# Interface mutations in a minibinder against a putative metallo-hydrolase

The target is a putative metallo-hydrolase from Chlamydiota.

Target sequence: MIVKRFSTGPIDTNSYLLICPSSKSAVVIDMGQDSAKELSSYAKEHQLKLEKILLTHSHWDHIADISHLNIPVYIHQDDEANVINPGSDGLPLFIPIQGVKVDHHLKDGEMIEVGDLRIKVIHTPGHTPGGVCFYLEEQKILFSGDTLFQGAIGRMDLPTACPPLKMIESLKKLEALPQETIVYPGHGEKTTIKQEISNIHAMEKLLHKRTI

Starting minibinder sequence: MDLSEVSEEDIRKLLKAAADEISKALEQGQKVIGALNYASIKVGGLIVYAVLVVPKRVEWMEKLVSKRKDVRVVKVTSSLGKERYFLITVGKE

The two are predicted to dock like this:
């Protein structure tokens, strides 16, 4: 298994290529502005078959380039509207984004297969209602989108955010993962559940004070 | 929407506060700039949104938005003297 990160766009959004080397099958996880050129070039150079786009959530910076690939688009249904009609989620667009149809609705606990890879969907509402993480149990890696970062969690003060209790419940799901799990976030550098445990507990406590 | 409908003073106050928060987070060892770099203010039924632009994207973003009235790249200097560039836009509350 190979993970390739592409940090692009005005706010350094991470797009990932998750590769099964034996089958040459790959999936794209999020698509920042200008990521389509890098992803397509890498896939052509390495003879990869890009099978689908897995979206962690629908904020403008994670969906910016999805229209540049003509492959199936997967997102949780609670975030679907902003993929179809970008800017409809209450955050104005800083850049023009072409909406696309959604081909599949991700569901909590769903297993997605890419060659030999098995990807579990974890519904993590909080930063957005349809936020998800993608977990590979065998490899102990997590694509956390904007739920968990190195030293931070996703913002809860944007119009798209859920009530704080939802984020608390979602963070508890991530806290329960094996501590050695490597976290590939939507922004910034990778981390581990172990490294973020104290951050998670601190944020759960802070969010509890805001459950009004 | 046109950014000229919002006071330049209010915009610069927002962006200076955001720039100072970024400097504070960096001094504390935080490395996730995108997630921390979003700011907004409400002004008379309008909301100004701001995101920090990474240095290598500034010229490209300035060119991309050069003819828009609803989006602007704005340079501010933090209290510690660090120059930051923000991409700002305006929407309705």
């Amino acid at each position: 298994m190979i993970v390739k990160r592409f940090s692009t766009g005005p706010i350094d959004t991470n797009s990932y290529l998750l590769i099964c080397p034996s089958s040459k099958s790959a999936v794209v996880i999020d698509m920042g502005q200008d990521s389509a050129k890098e992803l397509s070039s890498y896939a052509k150079e390495h003879q990869l078959k890009l099978e689908k786009i897995l979206l962690t959530h629908s904020h403008w910076d994670h969906i910016a380039d999805i229209s540049h690939l003509n492959i199936p688009v997967y997102i949780h249904q609670d975030d679907e509207a902003n993929v179809i009609n970008p800017g409809s989620d209450g955050l104005p667009l800083f850049i023009p984004i072409q909406g696309v149809k959604v081909d599949h609705h991700l569901k909590d606990g769903e297993m997605i297969e890419v060659g030999d890879l098995r990807i579990k969907v974890i519904h993590t509402p909080g930063h957005t209602p349809g936020g998800v993480c993608f977990y590979l149990e065998e490899q102990k890696i997590l694509f956390s989108g904007d739920t968990l970062f190195q030293g931070a969690i996703g913002r809860m003060d944007l119009p798209t955010a859920c009530p704080p209790l939802k984020m608390i419940e979602s963070l508890k799901k991530l806290e329960a993962l094996p501590q050695e799990t490597i976290v590939y976030p939507g922004h910034g550098e990778k981390t581990t559940i172990k490294q973020e445990i104290s951050n998670i507990h601190a944020m759960e406590k802070l969010l509890h004070k805001r459950t009004i | 929407m046109d950014l000229s409908e919002v006071s330049e003073e209010d915009i610069r106050k927002l962006l200076k506060a955001a720039a100072d928060e970024i400097s504070k987070a960096l001094e504390q060892g935080q490395k996730v700039i995108g997630a921390l770099n979003y700011a907004s203010i409400k002004v008379g039924g309008l909301i100004v949104y701001a995101v920090l632009v990474v240095p290598k994207r500034v010229e490209w973003m300035e060119k991309l938005v050069s003819k828009r009235k609803d989006v602007r790249v704005v340079k501010v200097t933090s209290s510690l003297g660090k120059e930051r560039y923000f991409l700002i836009t305006v929407g309705k509350e």

Nothing here rests on binding measurements; every structure and every effect is a computed prediction.

## W60E and G91V

If W60E and G91V are made in the starting design, binding is predicted to be better. In the binder's second helix, Trp60 lies against target Gln33 and Asp34, whereas Glu60 gives up that packing and brings a negative charge near Asp34. In the fourth strand, Val91 just reaches target Pro92, where glycine had no stable contact. Binder Tyr38 also gains a hydrogen bond to the target's own Trp60.

Like charges are an unlikely source of improvement, so valine's preference for strands may contribute, although neither mutation is tested alone. Both are carried forward.

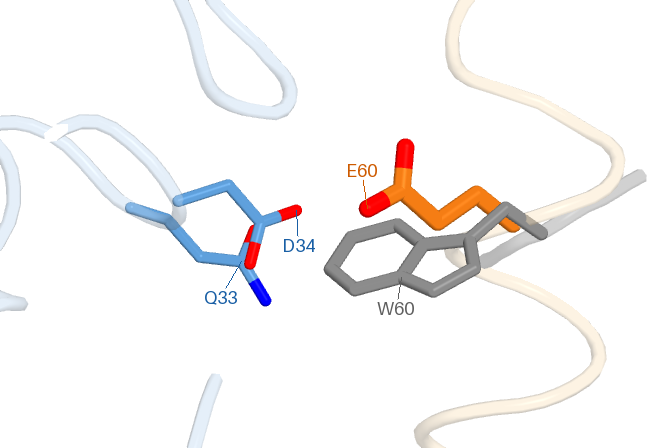
W60E beside target Gln33 and Asp34, with the old side chain in gray, the new one in orange and target residues in blue. The close-ups each come from a single predicted structure, whose polar contacts are dashed; only those that persist from model to model count as bonds in the text.

## K31I and L52R

The calculations indicate that K31I with L52R disfavors complex formation relative to the best design so far. Binder loop residue 31 exchanges a hydrogen bond to target Gln150 for a backbone-to-backbone bond with target Ala152, and the backbone of binder Ala35 gains a bond to target Arg155. Position 52, in the second strand, only grazes target Pro10 and Ile11 with either side chain. These contacts do not explain the decline, and the pair is dropped.

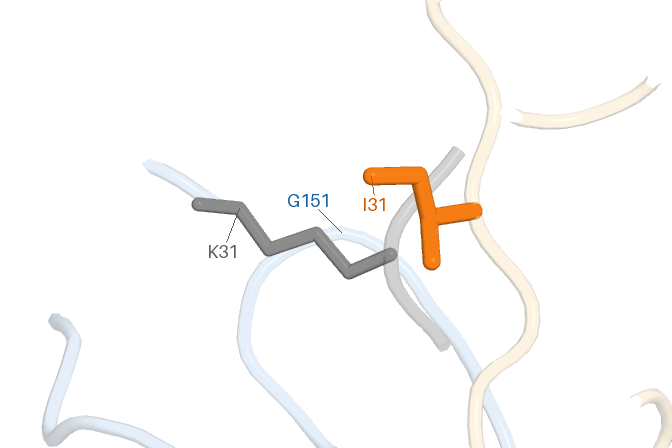
K31I near target Gly151, with the earlier binder superimposed on the new pose.

## R68A

The binder bearing R68A is predicted to hold the target less well than the best design so far. Arg68 reaches from a binder loop to hydrogen-bond with the backbone of target Phe94, while alanine makes no lasting contact. The bond from binder Tyr38 to target Trp60 also disappears. A long, polar side chain seems useful for spanning the gap to this target loop, and Arg68 stays.

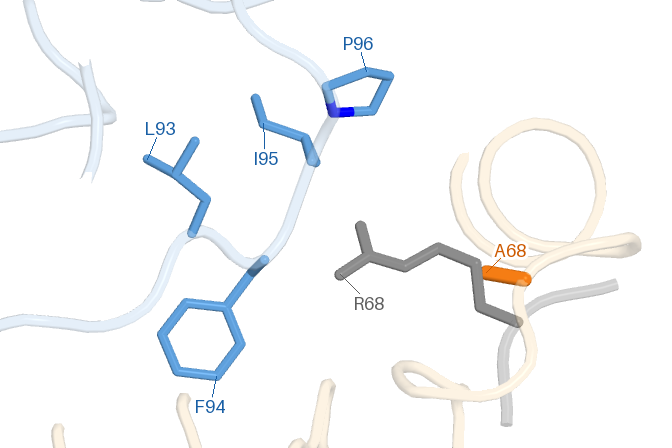
R68A with target Leu93, Phe94, Ile95 and Pro96.

## L87Y

L87Y is expected to weaken binding greatly. Leu87, in the binder's fourth strand, rests against target Pro10 and Phe94. Tyrosine keeps the Phe94 contact and adds a hydrogen bond to its backbone, but no longer meets Pro10. Binder Val53 and Leu64 also lose their contacts with target Pro10 and Ile95, respectively. The larger ring probably disturbs the surrounding nonpolar packing by more than a hydrogen bond can repay, and Leu87 is retained.

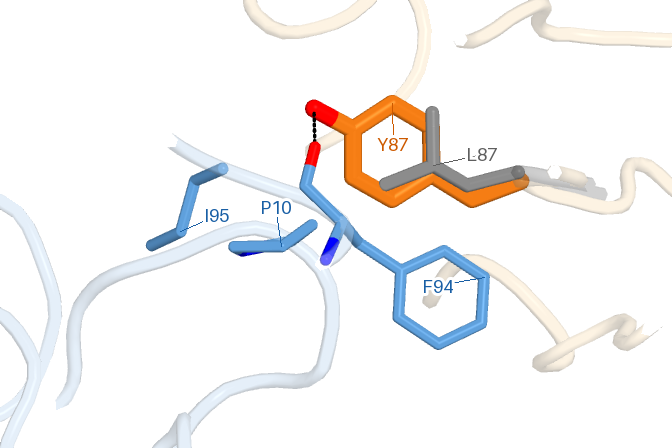
L87Y with target Pro10, Phe94 and Ile95.

## N37I and V51N

The main point about N37I with V51N is that the pair sharply weakens the predicted interaction. Binder loop residue 37 is marginal to the interface in both forms. Val51, in the second strand, touches target Ile11 and Phe94, whereas Asn51 keeps only Phe94. Binder Tyr38 also loses its contacts with target Trp60 and Phe94. A polar amide is plausibly costly between hydrophobic side chains, though N37I may share the blame. Neither is kept.

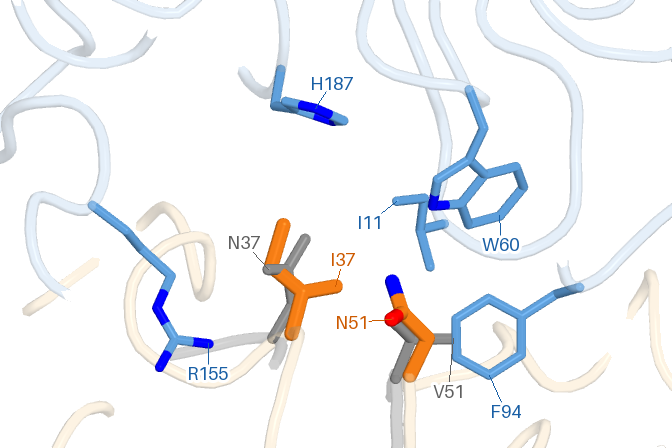
V51N and N37I with target Ile11, Trp60, Phe94, Arg155 and His187.

## R57A

Set against the best design so far, the R57A mutant is predicted to bind more tightly. Arg57, in the binder's second helix, hydrogen-bonds to the backbone of target Ser7 and Gly9, lies along Thr8 to Pro10, and forms a salt bridge with Asp12. Alanine retains only the Pro10 contact. Elsewhere, binder Val54 gains packing with target Pro10 and binder Val32 with target His187, while binder Arg68 loses its bond to target Phe94.

One reading is that immobilizing the arginine and stripping it of water costs more than its polar contacts return. R57A is carried forward.

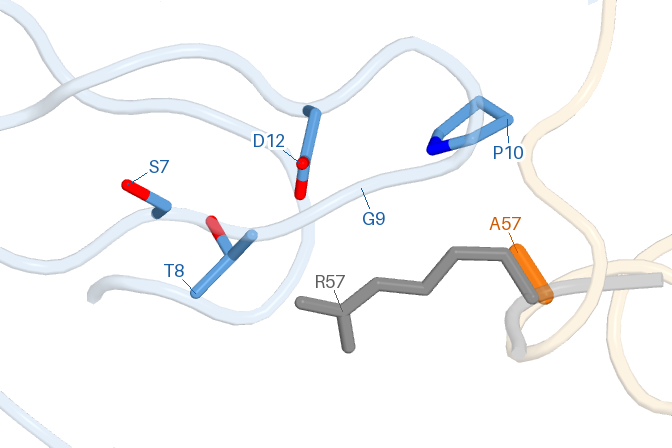
R57A with target Ser7, Thr8, Gly9, Pro10 and Asp12.

## V71I

If V71I is made, predicted binding is comparable to that of the best design so far. Val71, in the binder's third strand, only skims target Leu93 and Phe94. The longer isoleucine settles against Phe94, and binder Tyr49 gains contact with target Leu91. This extra packing appears to add little, and Val71 remains.

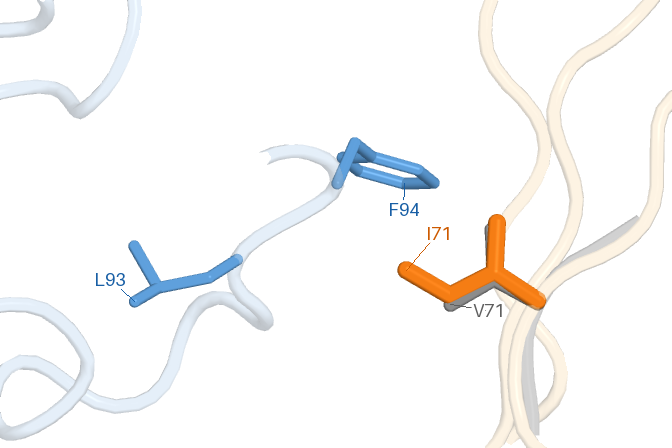
V71I with target Leu93 and Phe94.

## L52Y and V65S

The calculations indicate that L52Y with V65S makes complex formation less favorable. Binder residue 52 stays at the fringe of target Pro10 and Ile11, and Ser65, in the second helix, loses valine's faint contact with target Phe94. Other contacts shift: binder Lys31 and Val32 leave target Gln150, and binder Ile33 replaces Val32 against target Phe149. The cost may therefore be indirect and cannot be assigned to either mutation. Both are set aside.

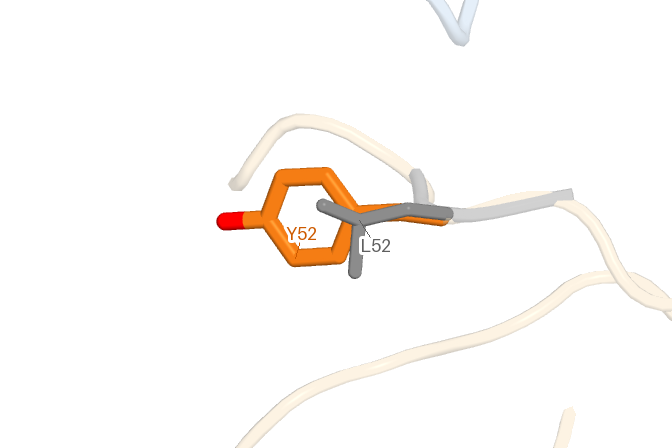
L52Y, with no target residue near enough to be drawn.

## V54S

The binder bearing V54S is modelled as holding the target about as well as the best design so far. This binder loop residue keeps its backbone hydrogen bond with the backbone of target Pro10, while trading packing against Pro10 and Asp12 for a hydrogen bond to Asp12. The exchange seems roughly even, perhaps because the backbone does much of the work. Val54 is kept.

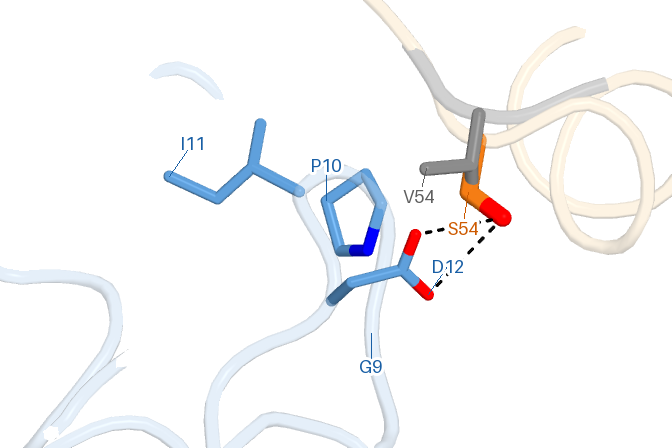
V54S with target Gly9, Pro10, Ile11 and Asp12.

## R68I and T89V

R68I with T89V is expected to weaken binding severely. Binder Arg68, by now only loosely in touch with target Leu93 to Pro96, becomes an isoleucine resting on Pro96. In the fourth strand, Val89 meets target Pro92 and Phe94 just as threonine does. Farther away, binder Val32 loses target Phe149, Gln150 and His187. The result agrees with R68A in suggesting a role for arginine, but the local contacts do not explain its size, and T89V may contribute. Neither is adopted.

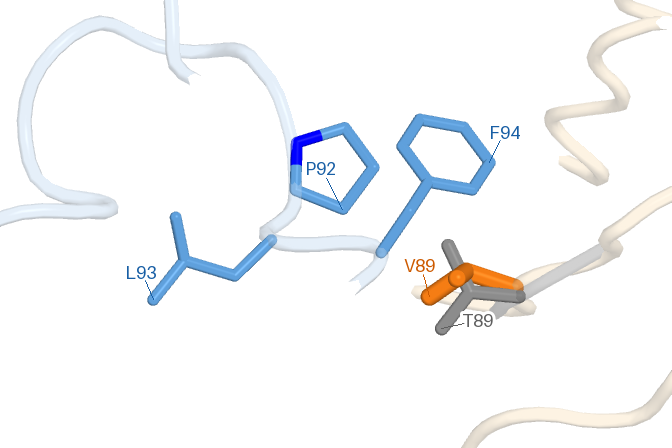
T89V with target Pro92, Leu93 and Phe94.

## V32L and M61Q

What matters about V32L with M61Q is that the predicted interaction stays about as strong. Binder loop residue 32 lets go of target Phe149, Gln150 and His187, but neighboring Ile33 takes up Phe149 and, with Ala35, His187. In the second helix, Gln61 lies against target Pro10 as methionine does. The binder loop may compensate by presenting other nonpolar residues to the same patch. The best design so far is unchanged.

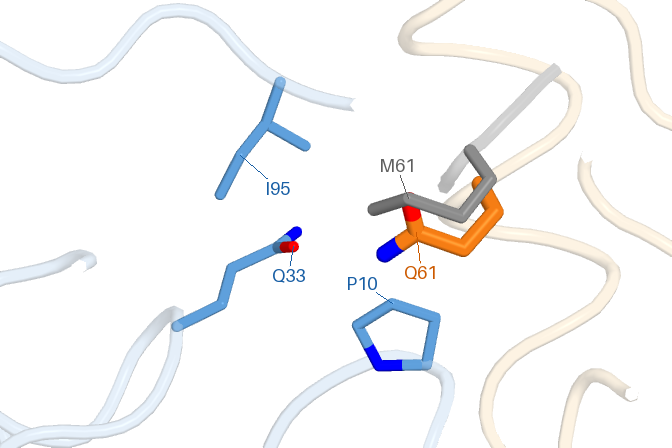
M61Q with target Pro10, Gln33 and Ile95.

## L52V and M61F

Compared with the best design so far, the mutant carrying L52V and M61F is predicted to bind far more weakly. Binder position 52 remains peripheral. Phe61 extends methionine's contact with target Pro10 to Gly9, Gln33 and Ile95, yet binder Val54 and Ala57 both lose Pro10, and binder Val91 loses target Pro92. The rigid ring may wedge the surfaces apart where flexible methionine or glutamine can adapt. This is tentative, since the mutant containing M61Q loses the same Pro10 contacts without penalty and L52V is not isolated. The pair is discarded.

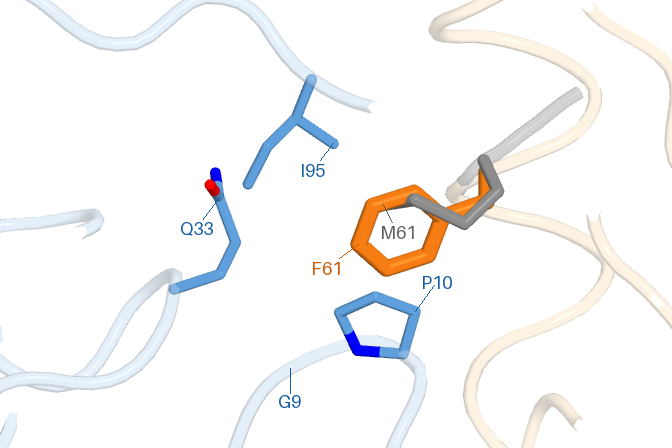
M61F with target Gly9, Pro10, Gln33 and Ile95.

## Q30Y and Y38S

If Q30Y and Y38S are made, binding is expected to be poorer. Both lie in binder loops, and position 30 gives up only glancing contact with target Gly151 and Ala152. Tyr38 lies against target Phe94, Arg155 and Leu158, with its backbone bonded to Arg155. Serine still hydrogen-bonds to Arg155 but supplies none of the packing. Loss of the ring is the likelier cause, although the mutations are not separated, and neither is retained.

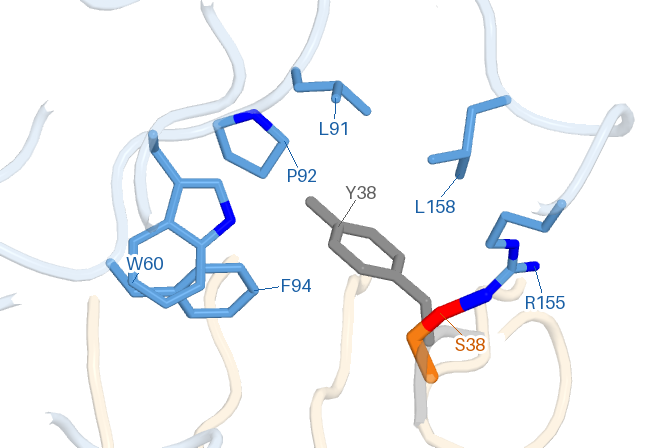
Y38S with target Trp60, Leu91, Pro92, Phe94, Arg155 and Leu158.

## Y38D and L52F

By calculation, Y38D with L52F strongly disfavors complex formation. Binder Asp38 forms a salt bridge with target Arg155 but loses Phe94, Leu158 and the backbone bond to Arg155. Binder Phe52, like leucine, hardly reaches the target. As with serine, a polar interaction at position 38 appears to be a poor substitute for aromatic packing. However, every pair that alters Leu52 fares worse, so L52F may also matter, perhaps through the binder's own fold. Both are dropped.

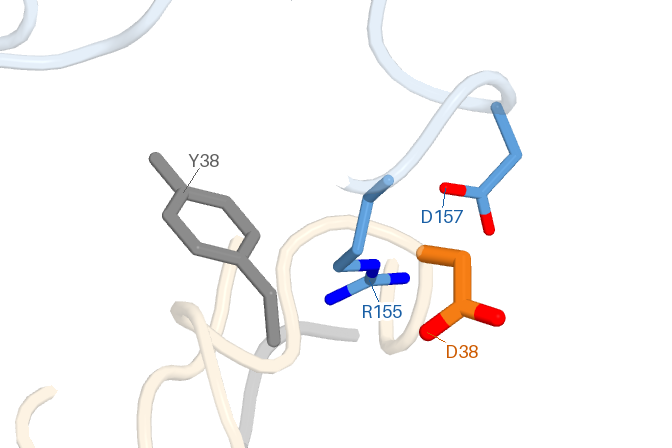
Y38D with target Arg155 and Asp157, the earlier binder being overlaid on the new pose.

## L36G

The binder bearing L36G is predicted to hold the target less firmly than the best design so far. Leu36, in a binder loop, only brushes target Arg155, whereas glycine bonds to it through the backbone. Binder Ala35 moves from target Phe149 to His187, and binder Val32 loses target Gln150. Glycine may make the loop more flexible and so more costly to order on binding. Leu36 stays.

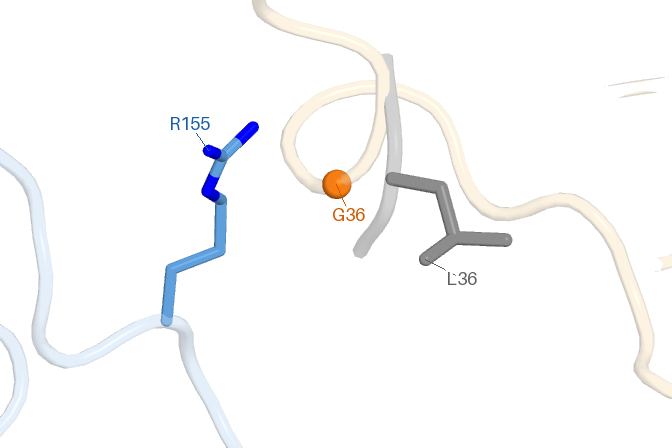
L36G with target Arg155.

## L87P

L87P is expected to weaken binding. Binder Pro87 still meets target Phe94, but amid several rearrangements binder Val51 loses target Ile11. Proline lacks the backbone amide hydrogen used in strand pairing and probably distorts the sheet. Together with L87Y, this suggests that the position needs both moderate size and a regular strand backbone. Leucine is again retained.

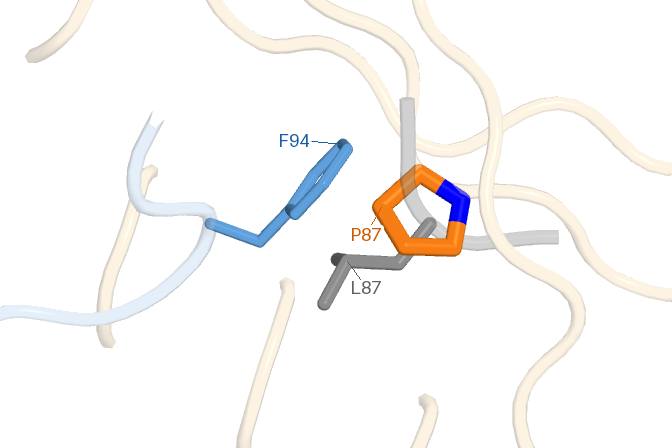
L87P with target Phe94.

## T89G

The essential point about T89G is that it strengthens the predicted interaction. Thr89, in the binder's fourth strand, presses on target Pro92 and Phe94, which glycine scarcely touches. Elsewhere, binder Leu36 gains packing with target Phe149 and a backbone bond to target Arg155, while binder Ala35 shifts from Phe149 to His187 and binder Val32 leaves target Gln150. Removing a branched side chain may let the binder seat itself more favorably, a relief that the similarly sized valine would not offer. T89G is kept.

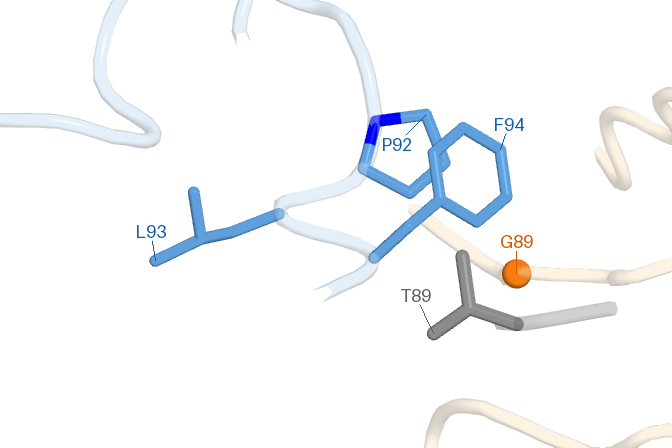
T89G with target Pro92, Leu93 and Phe94.

## The resulting design

The best design overall carries R57A, W60E, T89G and G91V. It is predicted to bind far better than the starting design, and its interface is modelled with confidence.

Final sequence: MDLSEVSEEDIRKLLKAAADEISKALEQGQKVIGALNYASIKVGGLIVYAVLVVPKAVEEMEKLVSKRKDVRVVKVTSSLGKERYFLIGVVKE

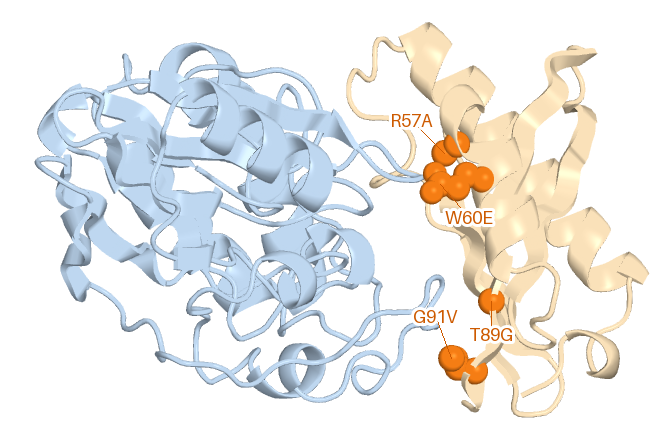
The whole final complex, with the target in pale blue, the binder in pale orange and the side chains that differ from the start as orange spheres.

## What the target asks of a binder

The predictions favor a largely nonpolar surface fitted to the target's loops. Target Phe94 is met by binder Val51, Val71 and Leu87, where medium-sized aliphatic side chains do well, and binder Tyr49, Leu64 and Val91 cover the neighboring target residues. Arginine is preferred at binder position 68, within reach of that loop's backbone.

Around target Pro10, the favored arrangement is a backbone hydrogen bond from binder position 54, which accepts valine or serine, with packing from Val53, a small residue at 57 and a flexible one at 61. Target Arg155 and Leu158 appear best served by the aromatic ring of binder Tyr38, while nonpolar residues between binder positions 32 and 36 cover target Phe149 and His187.

The predictions disfavor tyrosine or proline at binder position 87, glycine at 36 and alanine at 68. Less certainly, because the evidence comes from paired mutations, they disfavor small polar residues at 38 and 51, phenylalanine at 61 and replacement of Leu52. An added hydrogen bond or salt bridge is no assurance of better predicted binding, and at binder positions 57 and 89 the calculations prefer a smaller residue that makes less direct contact with the target.